# Side-chain swaps in a minibinder against a choice-of-anchor K protein

The target is a choice-of-anchor K domain-containing protein from Massilia.

Target sequence: MFTLRSAISAMTLAASMIFTAGVASAGPAVIGYSNGNFSNMSCGWLGGCSTNDTEEGNDSQMEWGSLFGTGSTLTAIKRDWEFDSPKEGAVLAELQWSNASTSAWTTPPVFSALYNLSIGFTSPANAEDSEQFNLTIFNVLNNLGDVLLGLQFADLANLSFDLGDVSVSNLRYQLASGPGSFEHNIWYNPENRVSTLYIMADFTDQSVAEVPEPTSLALLGLGLFGVGMLRRRRG

Starting binder sequence: MELTDSEKEERKAELEAQKESVIAGLQKLAEQFQEYDKDHHHDHSFDADLRFQAKAEELIEEYHDIREELAAL

This is the structural model for those sequences.
């Protein structure tokens, strides 16, 4: 009875050490934020357009076609995140486009704006980068009421962050579930819909790739062997 | 008359190619507008805005029609 319980206890201790070693590291915490704003709207002589901040969240918003009703908006949603590396498809930035029904005589038919994006990290390292995107908004009057927004993909690819042992890669646009489409830097949104566009990235922990198996097993073996020798030293 | 699976795939490929052409047209139109806007950021002419709008409407209608047909296949 004691021999069986002693063997079980030894296997439990070894299993606990293995489990502890195996659970020793989630990857580093990734902590950061994004902010966006809009500027330099080229409102046509037919329409009013403006930038403002939302009442809730104080997010930067541009608005057009609001002279005789609810205007269309593009909102840069502030985001904060905290997660452990690795993570695939982390949302770093968010744009929401509310496409309201408007008339030609109250809405600029085509205009430009600047979208200014800042992304920062405080963990696992301090890193910050920013980019400015030229937008062209096609605000057309057809019965479809469709508005396309062009974003330059190359400008997104210019963002980079040095997070040490965490690699940030595959920065990309991703349309959220719901109305609209996004392809080749063209954002399409049907009339009277809200479409959401994410900027996403993948995070990988490069420190886990170093020679763990042969050395780690040897160290574990030596540790278990060493504990046994210490017990023989008479407690 | 219902298309075969092979005919649907052929039509889908044709529509995808047409969609890529329309997207390229919209990108080019946006580039043309950005060049115009550099010199006229605060004083767009009415005639220029109407020409950009008319071309954009044509391309967006094509884009919409292509999307509708693709969804129906």
């Amino acid at each position: 009875m004691f021999t069986l319980r002693s063997a079980i206890s030894a296997m439990t201790l070894a299993a606990s050490m293995i489990f502890t070693a195996g659970v020793a590291s989630a990857g580093p915490a990734v902590i950061g934020y994004s902010n966006g704003n809009f500027s330099n709207m080229s409102c046509g002589w037919l329409g009013g357009c403006s930038t403002n901040d939302t009442e809730e969240g104080n997010d930067s918003q541009m608005e057009w076609g609001s002279l005789f009703g609810t205007g269309s908006t593009l909102t840069a949603i502030k985001r904060d995140w905290e997660f452990d590396s690795p993570k695939e498809g982390a949302v770093l930035a968010e744009l929401q486009w509310s496409n309201a029904s408007t008339s030609a005589w109250t809405t600029p038919p085509v205009f430009s704006a600047l979208y200014n994006l800042s992304i920062g990290f405080t963990s696992p390292a301090n890193a910050e980068d920013s980019e400015q995107f030229n937008l062209t908004i096609f605000n057309v009057l057809n019965n479809l009421g469709d508005v396309l927004l062009g974003l330059q993909f190359a400008d997104l690819a210019n963002l980079s962050f040095d997070l040490g042992d965490v690699s940030v890669s595959n920065l990309r646009y991703q349309l959220a579930s719901g109305p609209g489409s996004f392809e080749h830097n063209i954002w399409y949104n049907p009339e009277n819909r809200v479409s959401t566009l994410y900027i996403m990235a993948d995070f990988t922990d490069q420190s886990v790739a170093e020679v763990p198996e042969p050395t780690s097993l040897a160290l574990l073996g030596l540790g278990l062997f060493g504990v046994g020798m210490l017990r023989r030293r008479r407690g | 008359m219902e298309l075969t699976d092979s005919e649907k795939e052929e039509r889908k490929a044709e529509l995808e190619a047409q969609k890529e052409s329309v997207i390229a047209g919209l990108q080019k139109l946006a580039e043309q507008f950005q060049e115009y806007d550099k010199d006229h950021h605060h004083d767009h002419s009415f005639d220029a805005d109407l020409r950009f709008q008319a071309k954009a409407e044509e391309l967006i209608e094509e884009y919409h029609d292509i999307r509708e047909e693709l969804a129906a296949l």

All structures and binding effects described here are computed predictions rather than measurements.

## K19R/D37N

Introducing K19R/D37N into the binder sharply lowers its predicted affinity, so the starting design remains the incumbent. Binder Lys19 forms a salt bridge with target Glu183, which Arg19 only grazes. Asn37 still hydrogen-bonds to target Ser42 and Ser112, but binder His41 stops bonding to target Asn40. Either loss may contribute.

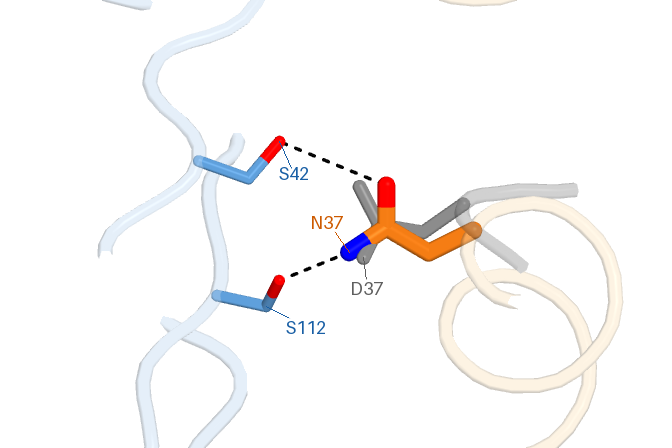
D37N with target Ser42 and Ser112, showing the old side chain in gray, the new one in orange and target residues in blue. The close-ups each come from a single predicted structure, whose polar contacts are dashed; the description keeps to bonds found in a majority of the models.

## F33Y/E61D

The model output for F33Y/E61D is impaired binding. Binder Phe33 lies against target Val110, Phe111, Ser112 and Thr136. Tyr33 loses the Ser112 contact and binder Asp37 stops bonding to target Ser42, suggesting that the added hydroxyl fits poorly. Asp61 gains a hydrogen bond to target Asn142, apparently without compensating.

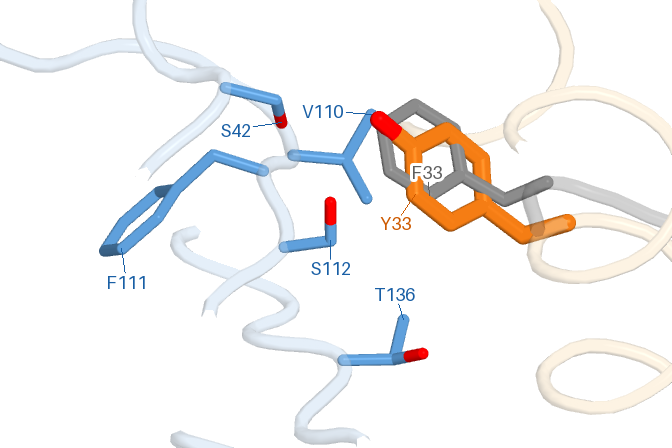
F33Y beside target Val110, Phe111, Ser112 and Thr136.

## A30S/D49Q

The expected effect of A30S/D49Q on affinity is beneficial, and this mutant becomes the incumbent. Ser30 keeps alanine's packing against target Thr136 and Phe138 while adding hydrogen bonds to Thr136 and Gln152. Asp49 rests on target Pro109, whereas the longer Gln49 bonds to the backbone of Val110. Either swap could supply the gain.

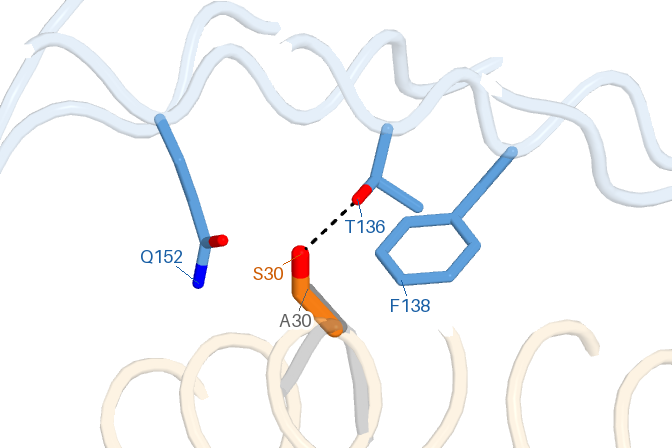
A30S with target Thr136, Phe138 and Gln152.

## S30A/H42G

Carrying S30A/H42G, the binder is predicted to bind far worse than the incumbent. Ala30 lacks the hydroxyl that bonds to target Thr136 and Gln152. Binder position 42 makes no lasting contact either way, but glycine may loosen the loop, where neighboring His41 loses its bonds to target Asn40.

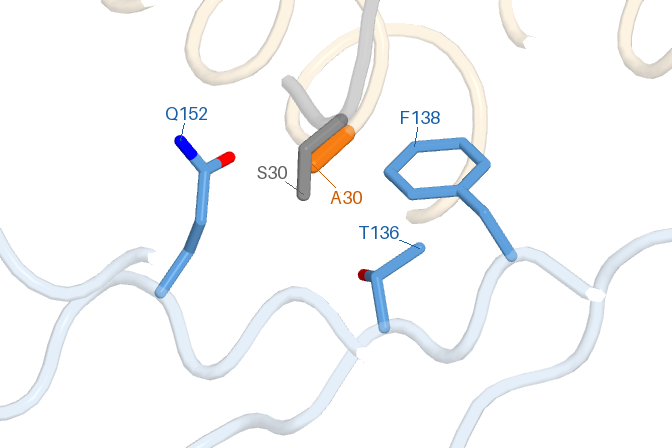
S30A with target Thr136, Phe138 and Gln152.

## D37Y/Q53L/A56M/R67Y

Introducing D37Y/Q53L/A56M/R67Y greatly decreases computed affinity. No reliable pose emerges, so the new contacts are unknown. In the incumbent, Asp37 bonds to target Ser42 and Ser112, and Arg67 to target Ser181, while Gln53 and Ala56 touch target Pro109 and Phe138, respectively. Lost bonds and added bulk are plausible causes.

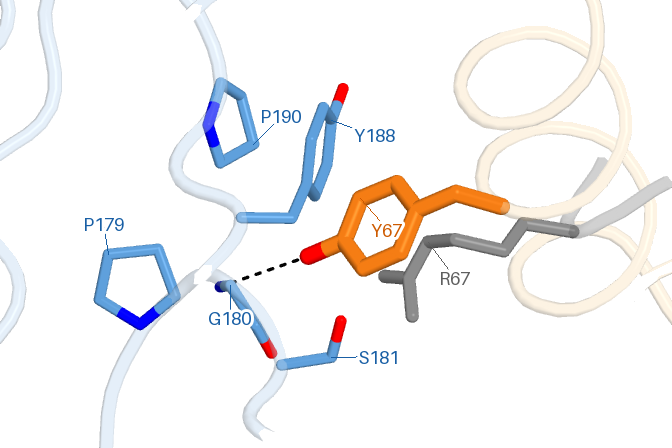
R67Y near target Pro179, Gly180, Ser181 and Tyr188.

## F33L/I60F

Putting F33L/I60F into the binder lowers its predicted affinity steeply. Leu33 gives up the aromatic ring and its contact with target Ser112. Ile60 sits against target Val140 and Leu148, while the larger Phe60 meets Phe138, Val140 and Val147. Binder Gln34 and His41 lose bonds to the target backbone, suggesting a shifted fit.

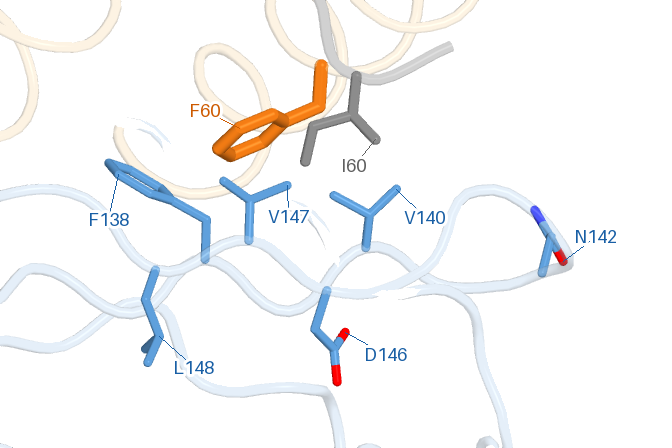
I60F among target Phe138, Val140, Val147 and Leu148.

## F33L/I60T

For F33L/I60T, the model gives severely impaired binding. Leu33 now misses target Ser112 and Thr136, and the smaller, polar Thr60 keeps target Val140 but loses Leu148. F33L is a suspect because the previous mutant shares it, though neither isolates it.

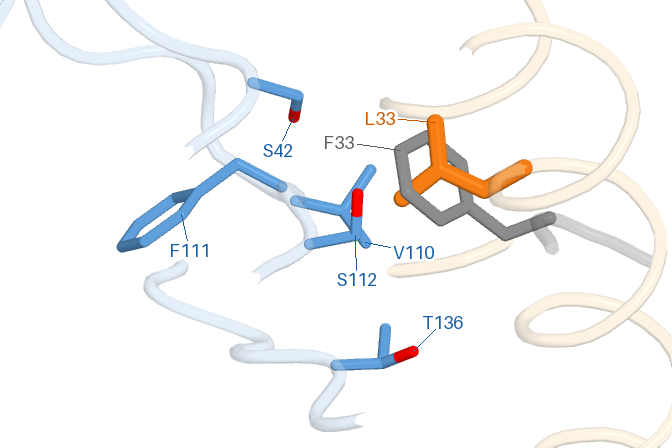
F33L beside target Val110, Phe111, Ser112 and Thr136.

## D37N/F52M/E57R/H64L

The predicted effect of D37N/F52M/E57R/H64L on affinity is detrimental. Asn37 drops the bond to target Ser42, and Met52 only brushes target Val110, which Phe52 covers. Leu64 cannot replace histidine's hydrogen bonds to target Asp146 and Tyr188. Arg57 adds a bond to the backbone of target Leu141, seemingly too little to offset these losses.

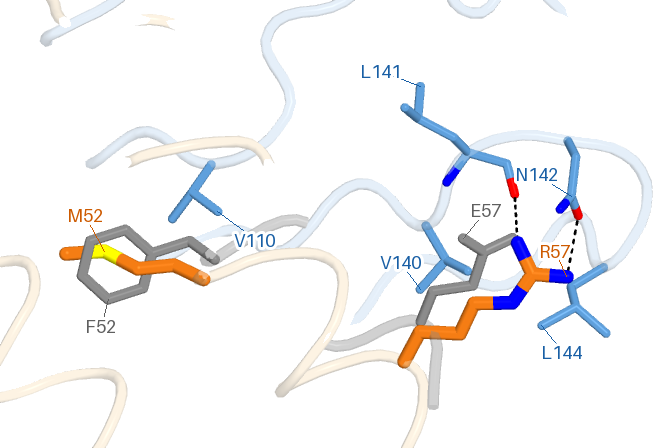
E57R and F52M with target Val110, Val140, Leu141 and Leu144.

## F33Y/D37L/H44F/Y63S

With F33Y/D37L/H44F/Y63S, the binder is expected to bind much worse than the incumbent, and its placement is uncertain. The swaps alter Phe33's packing ring and His44, which touches target Ser42. Leucine cannot make Asp37's hydrogen bonds, and serine is probably too short to reproduce Tyr63's bonds to target Ser181 and Glu183.

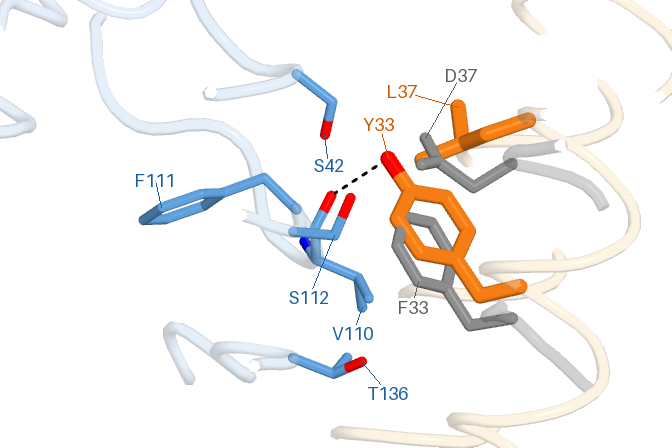
F33Y and D37L with target Ser42, Val110, Ser112 and Thr136.

## T4S/D37E

Introducing T4S/D37E strongly decreases modelled affinity. Binder position 4 has no stable target contact before or after. Glu37 retains the bonds to target Ser42 and Ser112, but its extra length may displace its neighbors: Phe33 leaves target Ser112, and His41 stops bonding to target Asn40.

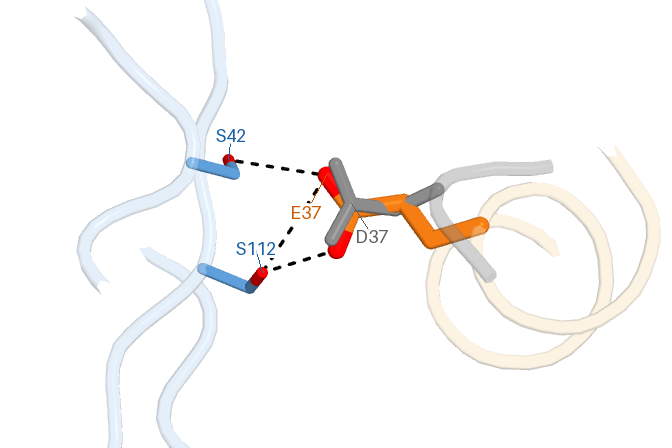
D37E with target Ser42 and Ser112.

## L26F/F33M/H41Y/E61K

Adding L26F/F33M/H41Y/E61K lowers predicted affinity by a large margin. Of Phe33's target partners, Met33 keeps only Val110, and Tyr41 loses histidine's hold on target Asn40 and Ser42. Phe26 stays on target Phe138 but trades Leu148 and Ile186 for Val147 and Leu149. Position 61 moves from target Asn142 to Leu144. The losses at 33 and 41 seem the likeliest causes.

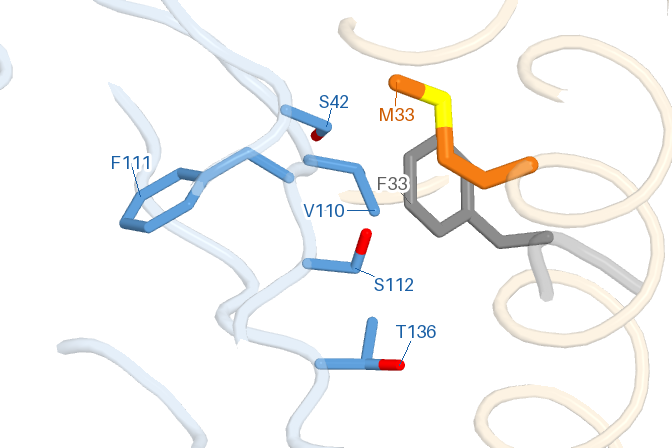
F33M beside target Val110, Phe111, Ser112 and Thr136.

## F33L/A56L

The model output for F33L/A56L is heavily impaired binding, with no dependable pose to explain it. Leu33 may underfill the space Phe33 occupies on the target's strands, while Leu56 may crowd target Phe138, where alanine fits.

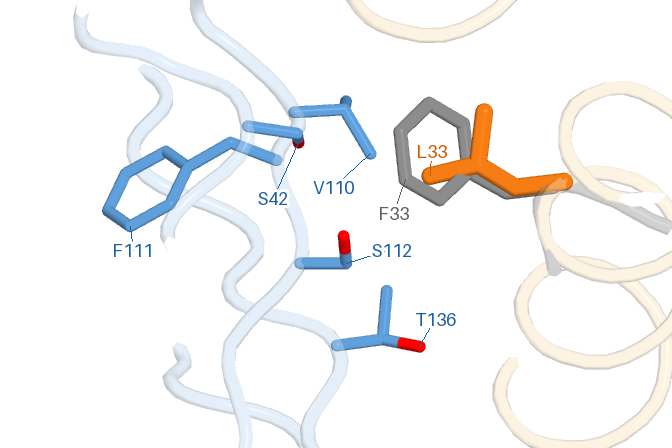
F33L laid onto the incumbent's pose, with target Val110, Phe111, Ser112 and Thr136.

## L50M/Q53E/E61K/H64K

The computed effect of L50M/Q53E/E61K/H64K on affinity is beneficial, making this mutant the incumbent. Glu53 keeps glutamine's contact with target Pro109, and also packs against Leu141 and bonds to its backbone. Position 61 shifts from target Asn142 to Leu144. Lys64 stays on that leucine but forfeits histidine's bonds to target Asp146 and Tyr188. Position 50 makes no lasting contact either way.

Binder Glu57 and Ile60 now reach target Leu144 too, and Glu57 bonds to Asn142. Better coverage of this loop's leucines may explain the gain, though no single swap can be credited.

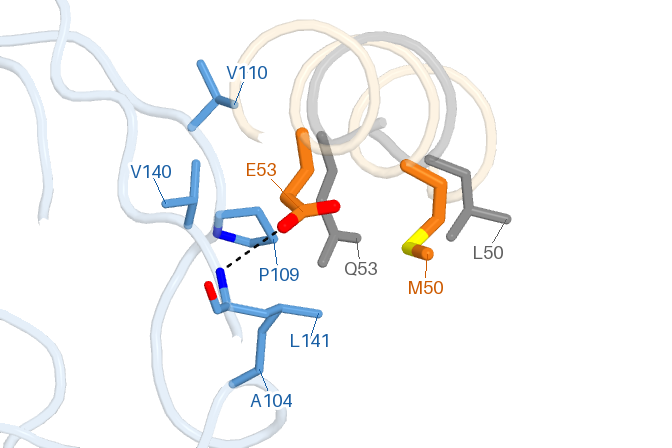
Q53E and L50M with target Pro109, Val110, Val140 and Leu141.

## S30A/I60V

Carrying S30A/I60V, the binder is predicted to bind worse than the new incumbent. Ala30 preserves the packing but loses the hydrogen bond to target Thr136. Val60 retains target Val140, Leu144 and Val147 and adds Tyr188. The missing hydroxyl is again a plausible cause, although binder Phe46 also leaves target Trp45.

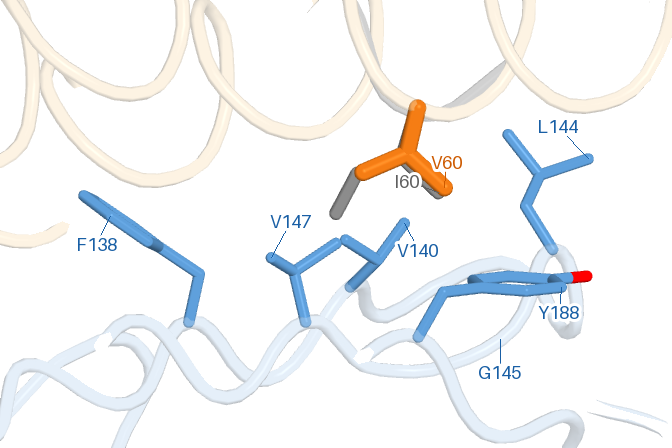
I60V among target Val140, Leu144, Val147 and Tyr188.

## F33Y/D37L/F46S/Q49H

Introducing F33Y/D37L/F46S/Q49H decreases expected affinity. Tyr33 loses target Ser112, nonpolar Leu37 cannot bond to target Ser42 or Ser112, and small Ser46 no longer reaches target Trp45. His49 touches target Val110 without glutamine's backbone bond. A new bond from binder Gln34 to target Asn134 appears insufficient to compensate.

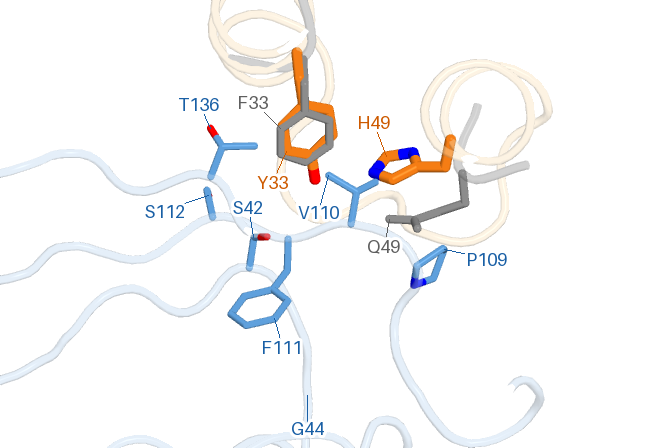
F33Y and Q49H with target Pro109, Val110, Ser112 and Thr136.

## L26M/Q34N/H41W/Y63I

Putting L26M/Q34N/H41W/Y63I into the binder greatly lowers its predicted affinity and leaves its pose unresolved. In the incumbent, Leu26 lies against target Phe138 and Ile186. Gln34 bonds to target Leu135 and Thr136, His41 to target Asn40, and Tyr63 to target Ser181 and Glu183. The mutant probably disrupts several of these anchors at once.

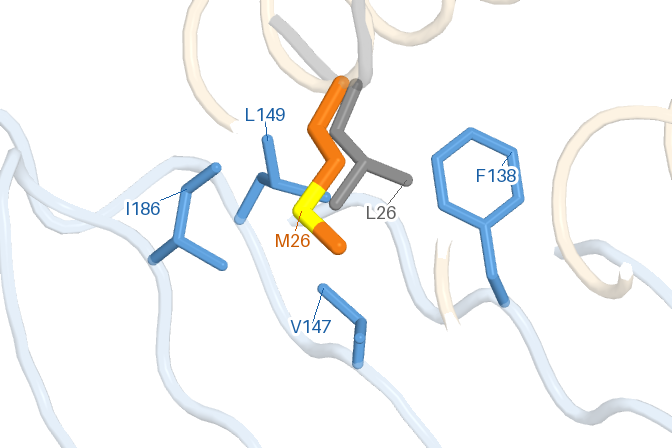
L26M laid onto the incumbent's pose, with target Phe138, Val147, Leu149 and Ile186.

## I23Y/L26F/Q27W/L29Y

For I23Y/L26F/Q27W/L29Y, the model gives severely impaired binding and no trustworthy pose. The original residues together cover target Phe138, Glu183, His184 and Ile186, with binder Gln27 bonding to the backbone of target His184. Aromatic replacements may be too bulky for this helix face, but no contacts are available to confirm it.

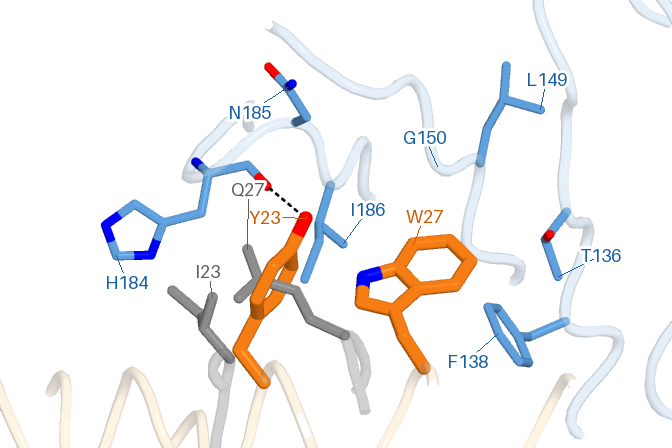
I23Y and Q27W near target Phe138, His184 and Ile186.

## The final design and what the target wants

The best design is the starting binder plus A30S/D49Q/L50M/Q53E/E61K/H64K. It is predicted to bind far better than the start, with a confidently modelled interface.

Final sequence: MELTDSEKEERKAELEAQKESVIAGLQKLSEQFQEYDKDHHHDHSFDAQMRFEAKAEELIKEYKDIREELAAL

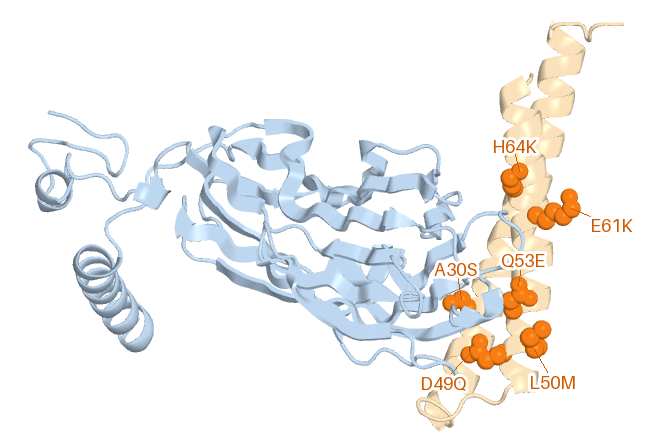
The final complex, with the target pale blue, the binder pale orange and side chains that differ from the start as orange spheres.

On the binder's first helix, the predictions favor Phe33 against target Val110, Phe111, Ser112 and Thr136, and aliphatic Ile23, Leu26 and Leu29 over the target's Phe138 and Ile186 patch. Polar groups of suitable length surround this packing: Ser30 and Gln34 at target Thr136, Gln27 at target His184, Asp37 at target Ser42 and Ser112, and Lys19 at target Glu183. In the following loop, His41 bonds to target Asn40.

On the second helix, they favor long polar Gln49 and Glu53 reaching the target backbone, small Ala56 at target Phe138, and aromatic Phe46, Phe52 and Tyr63 at target Trp45, Val110 and Tyr188, respectively. Binder Glu57, Ile60, Lys61 and Lys64 gather around target Leu144.

Every mutant combines swaps, so preferences at single positions remain inferences. With that limit, the predictions argue against replacing binder Phe33 or Asp37 even conservatively, removing the Ser30 hydroxyl, disturbing the His41 loop, or crowding the contact faces with larger side chains.